Mutations in a minibinder against a DUF2218 domain-containing protein

The target was a DUF2218 domain-containing protein from Yersiniaceae.

Target sequence: MFNSIAIVETPHAANYLRKLCIHWQQRFTVEFDTKSGTIDFGNGETTHISVTDRSLKICVSAPQKNCVNELEQIVEEHINRFSRKESLFFNWRMSD

Starting binder sequence: NPPPPFHTAESLRKSHRVKNLLLENYGREEAIRIAREDLEDSERDYGRDSDESKFYRSLLEDLQ

This is the structural model for those sequences.
């Protein structure tokens, strides 16, 4: 199992968590509250998100490294749809 | 017109859960503001008839 983590500085993290979870609950199994959420894409692929007032922490997990890189891109693209008022920096760091 | 393959009970549970989450953490006035803004954003990004927009519209109606 491979993981990658990004910590994104933003005052709007709770909005991104909520919007992303509501978007993906239409298609996938999602559990969330105002502070965190987990999206289960199936096949061992998941995203866990947690927020503070100033940050958005994203952990993507997959059974293969190339799948982790694809999840990073998918999550980043979806969050960027919500961030029209600011530019976000995703400093992805893979954990072996 | 064929019957739609709905998960209506599941969709209602998700809507009820999100409604309660917003009310418990933000109160009614702020929950309505959040839902209204999210609906506007969803209609712009995914269209008025998207599953996301239908979800937010139902949520806003239930909060009001």
């Amino acid at each position: 199992m491979f993981n990658s983590i990004a910590i994104v500085e933003t005052p709007h993290a709770a909005n991104y968590l909520r919007k992303l979870c509501i978007h993906w609950q239409q298609r996938f199994t999602v559990e969330f509250d105002t502070k965190s959420g987990t999206i289960d894409f199936g096949n061992g692929e998941t995203t866990h998100i947690s927020v503070t007032d100033r940050s958005l922490k994203i952990c993507v997990s997959a059974p293969q490294k190339n799948c982790v890189n694809e999840l990073e891109q998918i999550v980043e693209e979806h969050i960027n749809r919500f961030s029209r008022k600011e530019s976000l920096f995703f400093n992805w760091r893979m954990s072996d | 017109n064929p019957p739609p393959p709905f998960h209506t009970a599941e969709s209602l549970r998700k809507s009820h859960r999100v409604k309660n989450l917003l009310l418990e953490n933000y109160g009614r006035e702020e929950a309505i503001r959040i839902a209204r803004e999210d609906l506007e954003d969803s209609e712009r990004d995914y269209g008025r008839d998207s599953d996301e927009s239908k979800f937010y519209r139902s949520l806003l109606e239930d909060l009001q």

All structures and outcomes described here were computed, and no affinity was measured.

The first step changed binder glutamate 52 to aspartate, and this variant won on predicted affinity against the starting design. In the third helix, Glu52 had hydrogen-bonded to the target's His23, touched Gln26 and formed a salt bridge with Arg27. Asp52 kept only its bond and contact with His23, suggesting that a shorter acid suited the histidine well enough to outweigh the lost salt bridge. The variant became the baseline, the best design so far.

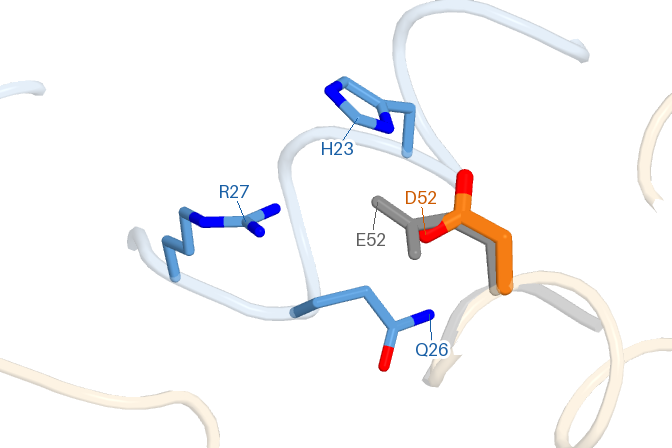
Glutamate 52 to aspartate beside target His23, Gln26 and Arg27, with the old side chain gray, the new one orange and target residues blue. In every panel, a dashed line is a polar contact in that particular model; the description keeps to bonds found in a majority of the models.

Changing aspartate 45 to arginine, in the binder's second helix, appeared detrimental to predicted binding. Asp45 had formed a salt bridge with the target's Arg84, whereas Arg45 lay against Arg81 and Phe82 and hydrogen-bonded to the Arg81 backbone. A positive charge among target arginines probably cost more than these contacts returned, and the mutation was dropped.

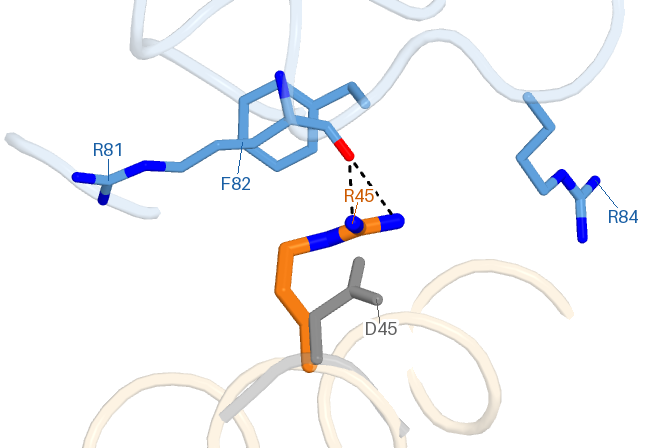
Aspartate 45 to arginine, with target Arg81, Phe82 and Arg84.

With leucine 21 changed to tyrosine, the binder was predicted to bind far worse than the baseline. Leu21, in the first helix, had rested against the target's Phe32, Asp33 and Thr34. The tyrosine variant could not be placed reliably on the target, perhaps because the larger ring did not fit there. Leucine was retained.

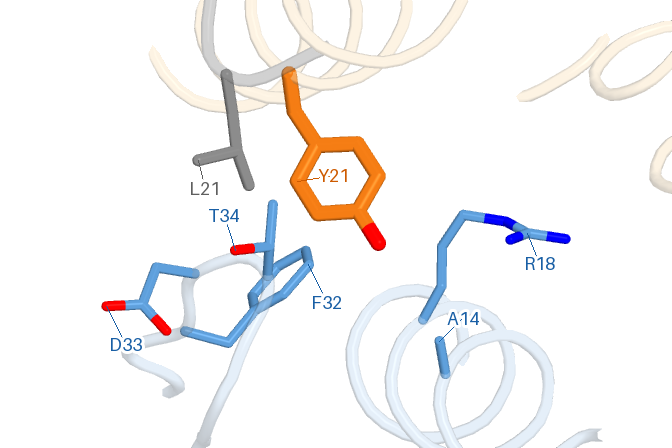
Leucine 21 to tyrosine, with target Ala14, Arg18, Phe32, Asp33 and Thr34.

Mutating tyrosine 26 to threonine made the binder less potent at binding in the model, and was not kept. Tyr26 had reached from the first helix to the target's Thr34, but the shorter threonine made no lasting contact. Binder Leu21 also lost touch with target Phe32, while binder Val18 gained target Ile22, so the ring may have helped to seat this helix.

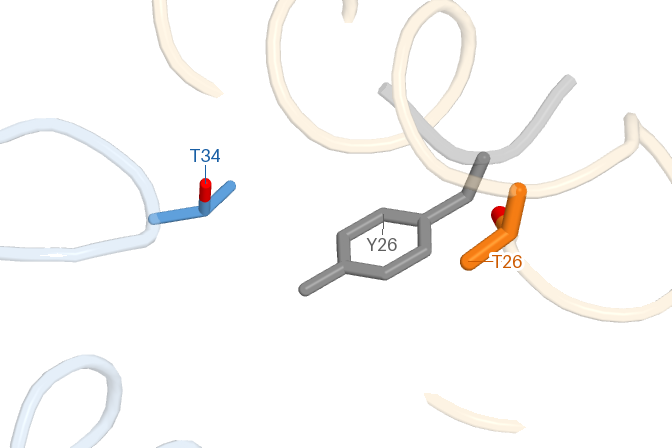
Tyrosine 26 to threonine, with target Thr34.

Given arginine 17 to methionine, the model expected essentially unaltered binding. In the baseline, this first-helix arginine formed a salt bridge with the target's Glu31; methionine instead leaned on Phe32. A nonpolar contact apparently made up for the charge pair, and the baseline stood.

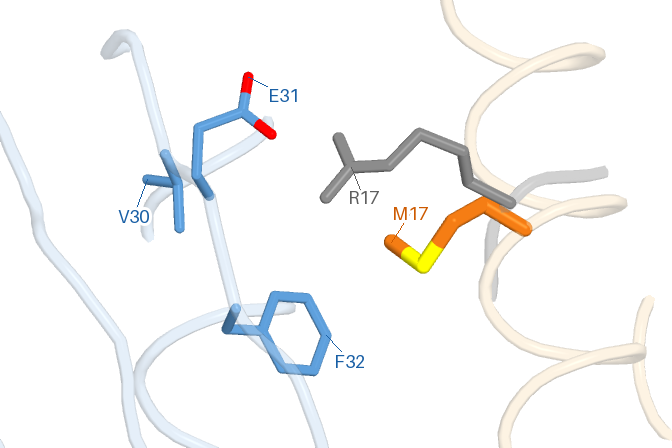
Arginine 17 to methionine, with target Val30, Glu31 and Phe32.

The next step combined phenylalanine 6 to tyrosine with arginine 17 to histidine, and beat the baseline on predicted affinity. Neither residue at binder position 6 engaged the target consistently. His17 replaced the salt bridge to target Glu31 with a hydrogen bond to the backbone of Phe32, in a strand. Binder Val18 also gained contact with target Ile22, and binder Tyr26 left target Thr34. The backbone bond was a plausible cause, but neither mutation was tested alone. Both entered the baseline.

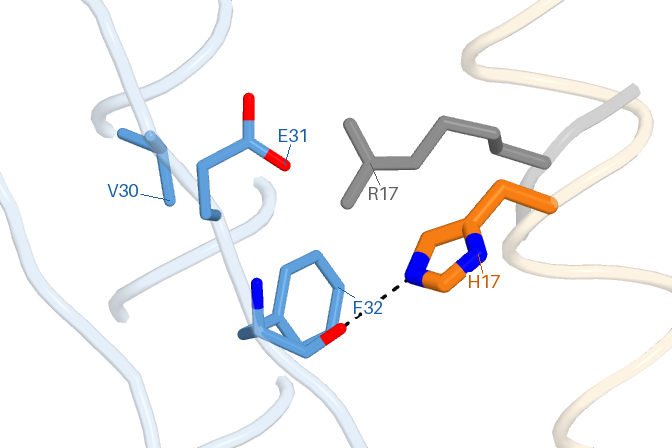
Arginine 17 to histidine, with target Val30, Glu31 and Phe32.

Changing aspartate 45 to tyrosine appeared inconsequential for predicted binding. The salt bridge with the target's Arg84 gave way to a hydrogen bond and close contact with Arg81. The exchange seemed about even, implying that a negative charge was dispensable here. Tyrosine was not adopted.

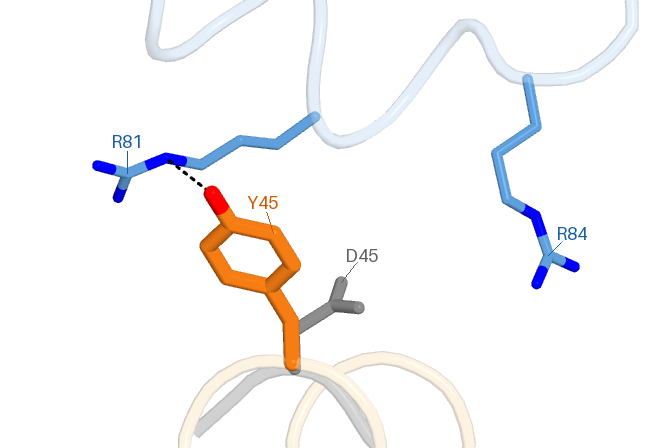
Aspartate 45 to tyrosine, with target Arg81 and Arg84.

Carrying phenylalanine 55 to leucine, the binder bound far worse than the baseline in the prediction. Both side chains reached from the third helix to the target's Ile22. Elsewhere, binder Val18 lost target Phe32, and binder Asp41 gained a salt bridge with target Arg84. These shifts did not readily explain so large a loss, although the broad ring may have filled the space beside Ile22 better. Phe55 stayed.

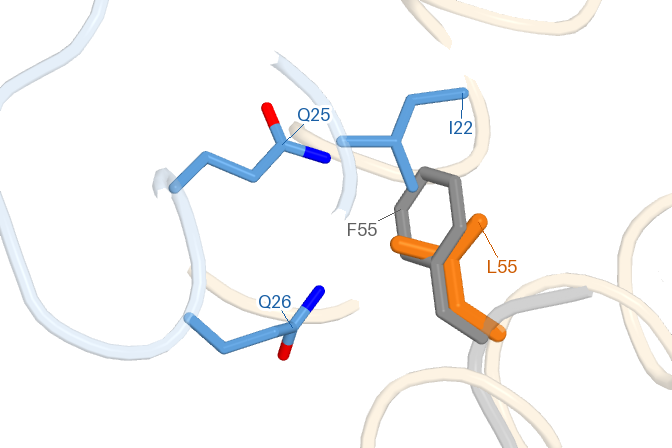
Phenylalanine 55 to leucine, with target Ile22, Gln25 and Gln26.

Mutating valine 18 to proline left the modelled binder much less potent at binding, and was rejected. Val18 had sat against the target's Ile22 and Phe32, whereas proline only grazed these and Gln25. Binder Lys14 lost its hold on Gln25, including a backbone hydrogen bond, and new contacts from binder His17 and Tyr26 did not compensate. Proline lacks the amide hydrogen that a helix needs, so it probably distorted the first helix as well as weakening the nonpolar contact.

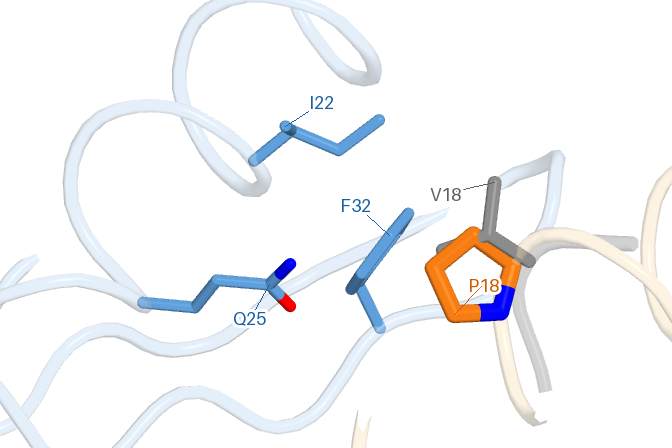
Valine 18 to proline, with target Ile22, Gln25 and Phe32.

With aspartate 45 changed to leucine, the model expected improved binding. Leu45 gave up the salt bridge to the target's Arg84 and settled against Arg81 and Phe82. Arginine had reached the same residues and fared worse, and tyrosine had only tied, so the site seemed to prefer a compact, uncharged group against the aromatic ring and the aliphatic stem of Arg81. Leu45 joined the baseline.

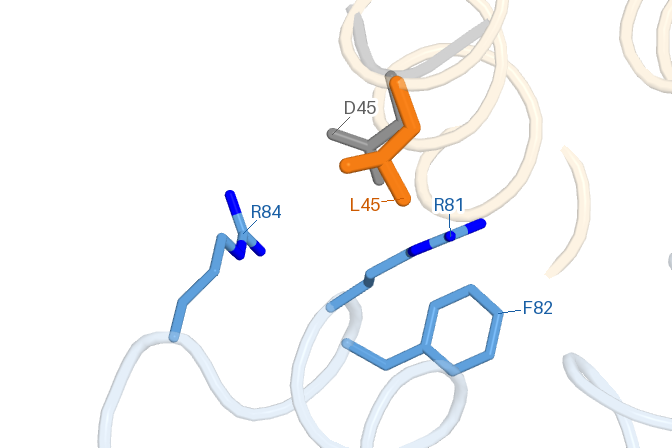
Aspartate 45 to leucine, with target Arg81, Phe82 and Arg84.

A variant pairing phenylalanine 55 to leucine with tyrosine 56 to glutamate lost heavily to the baseline on predicted affinity. Both rings had covered the target's Ile22, which their replacements merely brushed, and binder Asp52 sat less closely against target His23. A carboxylate is a poor partner for isoleucine, but Leu55 alone had already caused a large loss, leaving the share of Glu56 unknown. Neither was kept.

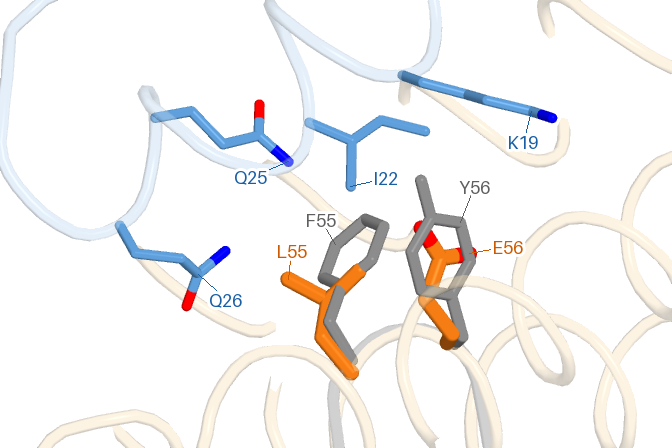
Phenylalanine 55 to leucine and tyrosine 56 to glutamate, with target Lys19, Ile22, Gln25 and Gln26.

Together, aspartate 38 to isoleucine and aspartate 51 to glutamate appeared severely detrimental to predicted binding. Asp38, in the second helix, had formed salt bridges with the target's Arg18 and Lys19, while Asp51, in the third, had touched Gln26. The model found no dependable arrangement for the new complex. Removing the acid from a basic patch seemed the likelier cause, though the mutations were not separated, and both were discarded.

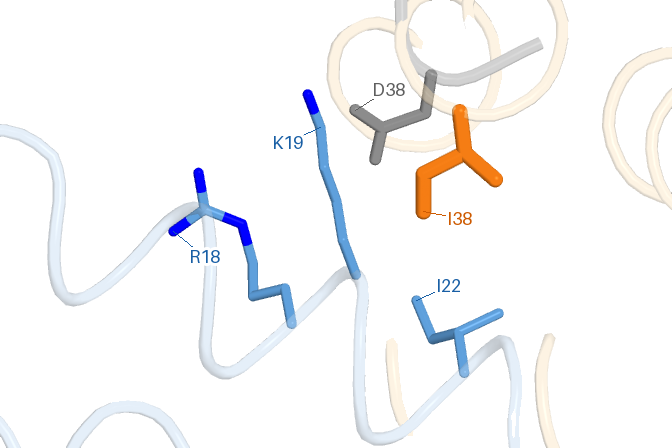
Aspartate 38 to isoleucine, with target Arg18, Lys19 and Ile22.

With aspartate 52 changed to histidine, the binder was expected to bind far worse than the baseline. His52 still hydrogen-bonded to the target's His23 and also touched Gln26. Binder Tyr46 gained a bond to His23, while binder Asp38 sat less closely against target Lys19. The contacts hardly accounted for the loss, but the order of aspartate, glutamate and histidine suggested a preference for a small acid. Asp52 remained.

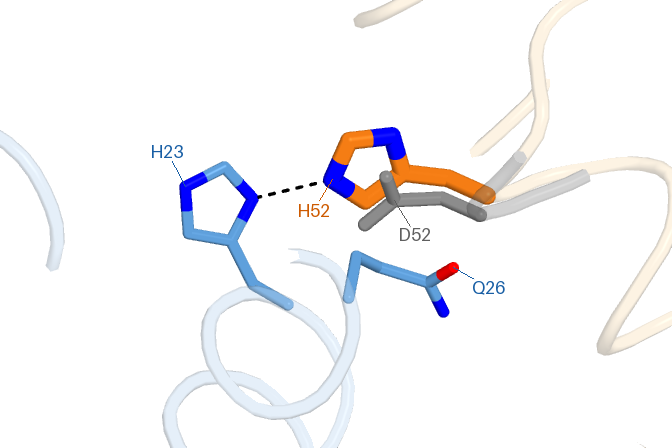
Aspartate 52 to histidine, with target His23 and Gln26.

Mutating asparagine 25 to threonine left the binder about equally potent at binding in the model. Both small polar residues met the target's Thr34 from the first helix, so this contact seemed not to require the amide. The baseline was unchanged.

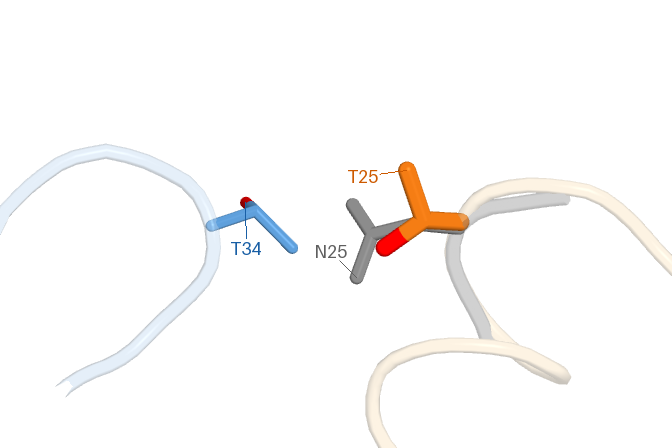
Asparagine 25 to threonine, with target Thr34.

Given aspartate 38 to glutamate together with leucine 45 to methionine, the model expected diminished binding. Glu38 kept the salt bridge with the target's Arg18 and still touched Lys19, but no longer paired with its charge. Met45 met target Arg81 and Phe82 as leucine had. Either the longer acid or the more flexible methionine could have been responsible, and neither was carried forward.

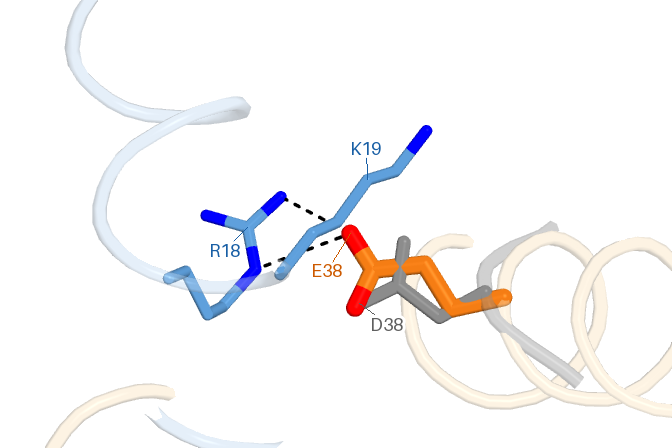
Aspartate 38 to glutamate, with target Arg18 and Lys19.

The combination of aspartate 38 to serine and tyrosine 46 to phenylalanine fell behind the baseline on predicted affinity and was set aside. Ser38 lost the salt bridges to the target's Arg18 and Lys19, and only skimmed the lysine. Phe46, in the second helix, kept the tyrosine's contact with target His23 and added Arg81 and Phe82, while the backbone of binder Leu45 hydrogen-bonded to Arg81. The missing charge may have outweighed these gains, although neither mutation was isolated.

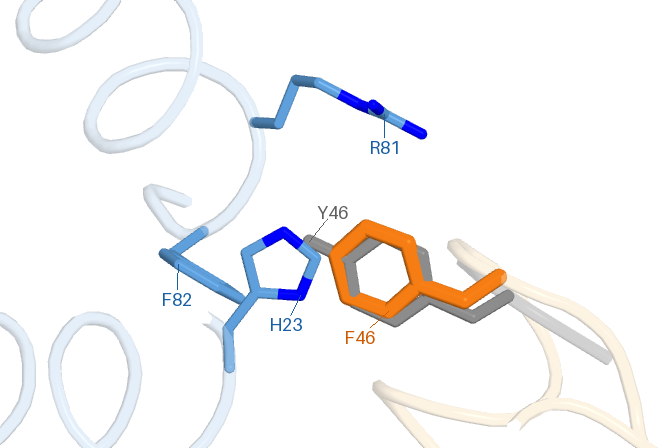
Tyrosine 46 to phenylalanine, with target His23, Arg81 and Phe82.

Changing valine 18 to alanine appeared harmful to predicted binding, though less so than proline had been. Alanine no longer held the target's Ile22 or Phe32, and binder His17 came into closer contact with Phe32. Since alanine suits helices well, the loss pointed to a need for nonpolar bulk at this position. Valine was kept.

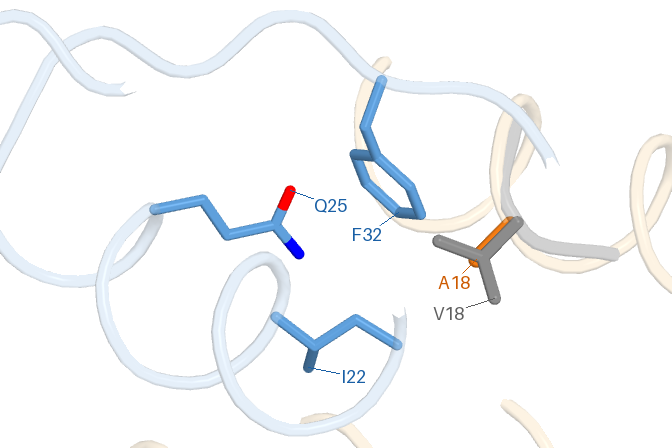
Valine 18 to alanine, with target Ile22, Gln25 and Phe32.

Carrying tyrosine 46 to tryptophan, the binder was predicted to bind much like the baseline. Trp46 preserved the contact with the target's His23 and extended to Arg81 and Phe82. The larger ring was accommodated without a clear benefit, perhaps because binder Leu45 already covered those residues, and Tyr46 was retained.

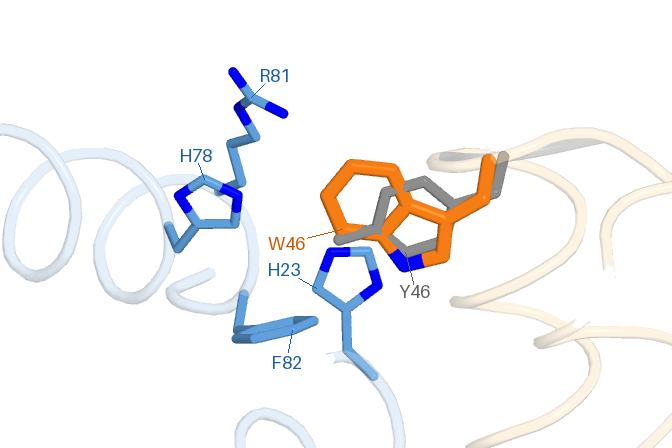
Tyrosine 46 to tryptophan, with target His23, His78, Arg81 and Phe82.

The best design overall carried phenylalanine 6 to tyrosine, arginine 17 to histidine, aspartate 45 to leucine and glutamate 52 to aspartate. It was predicted to bind far better than the starting design, with a confidently modelled interface.

Final binder sequence: NPPPPYHTAESLRKSHHVKNLLLENYGREEAIRIAREDLEDSERLYGRDSDDSKFYRSLLEDLQ

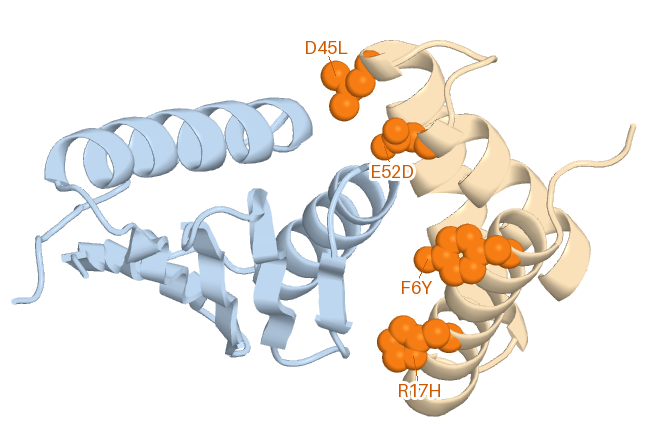
The whole final complex, with the target pale blue, the binder pale orange and side chains that differ from the start as orange spheres.

The predictions favored a binder that covered the target's Ile22 and Phe32 with well-fitted side chains: valine at binder position 18, leucine at 21, phenylalanine at 55 and, less certainly, tyrosine at 56. They also favored leucine at 45 against target Arg81 and Phe82, and a short acid at 52 against target His23. Aspartate at 38, facing target Arg18 and Lys19, and histidine at 17, bonded to the Phe32 backbone, belonged to the preferred arrangement, although each was tested only alongside other mutations. Binder position 25 tolerated threonine, and 46 tolerated tryptophan.

The model disfavored proline or alanine at binder position 18, tyrosine at 21, threonine at 26, arginine at 45, histidine at 52, leucine at 55 and every variant that replaced Asp38. Extra contacts did not by themselves improve predicted binding, and salt bridges to the target's Arg27, Glu31 and Arg84 were each given up in a step that advanced the baseline.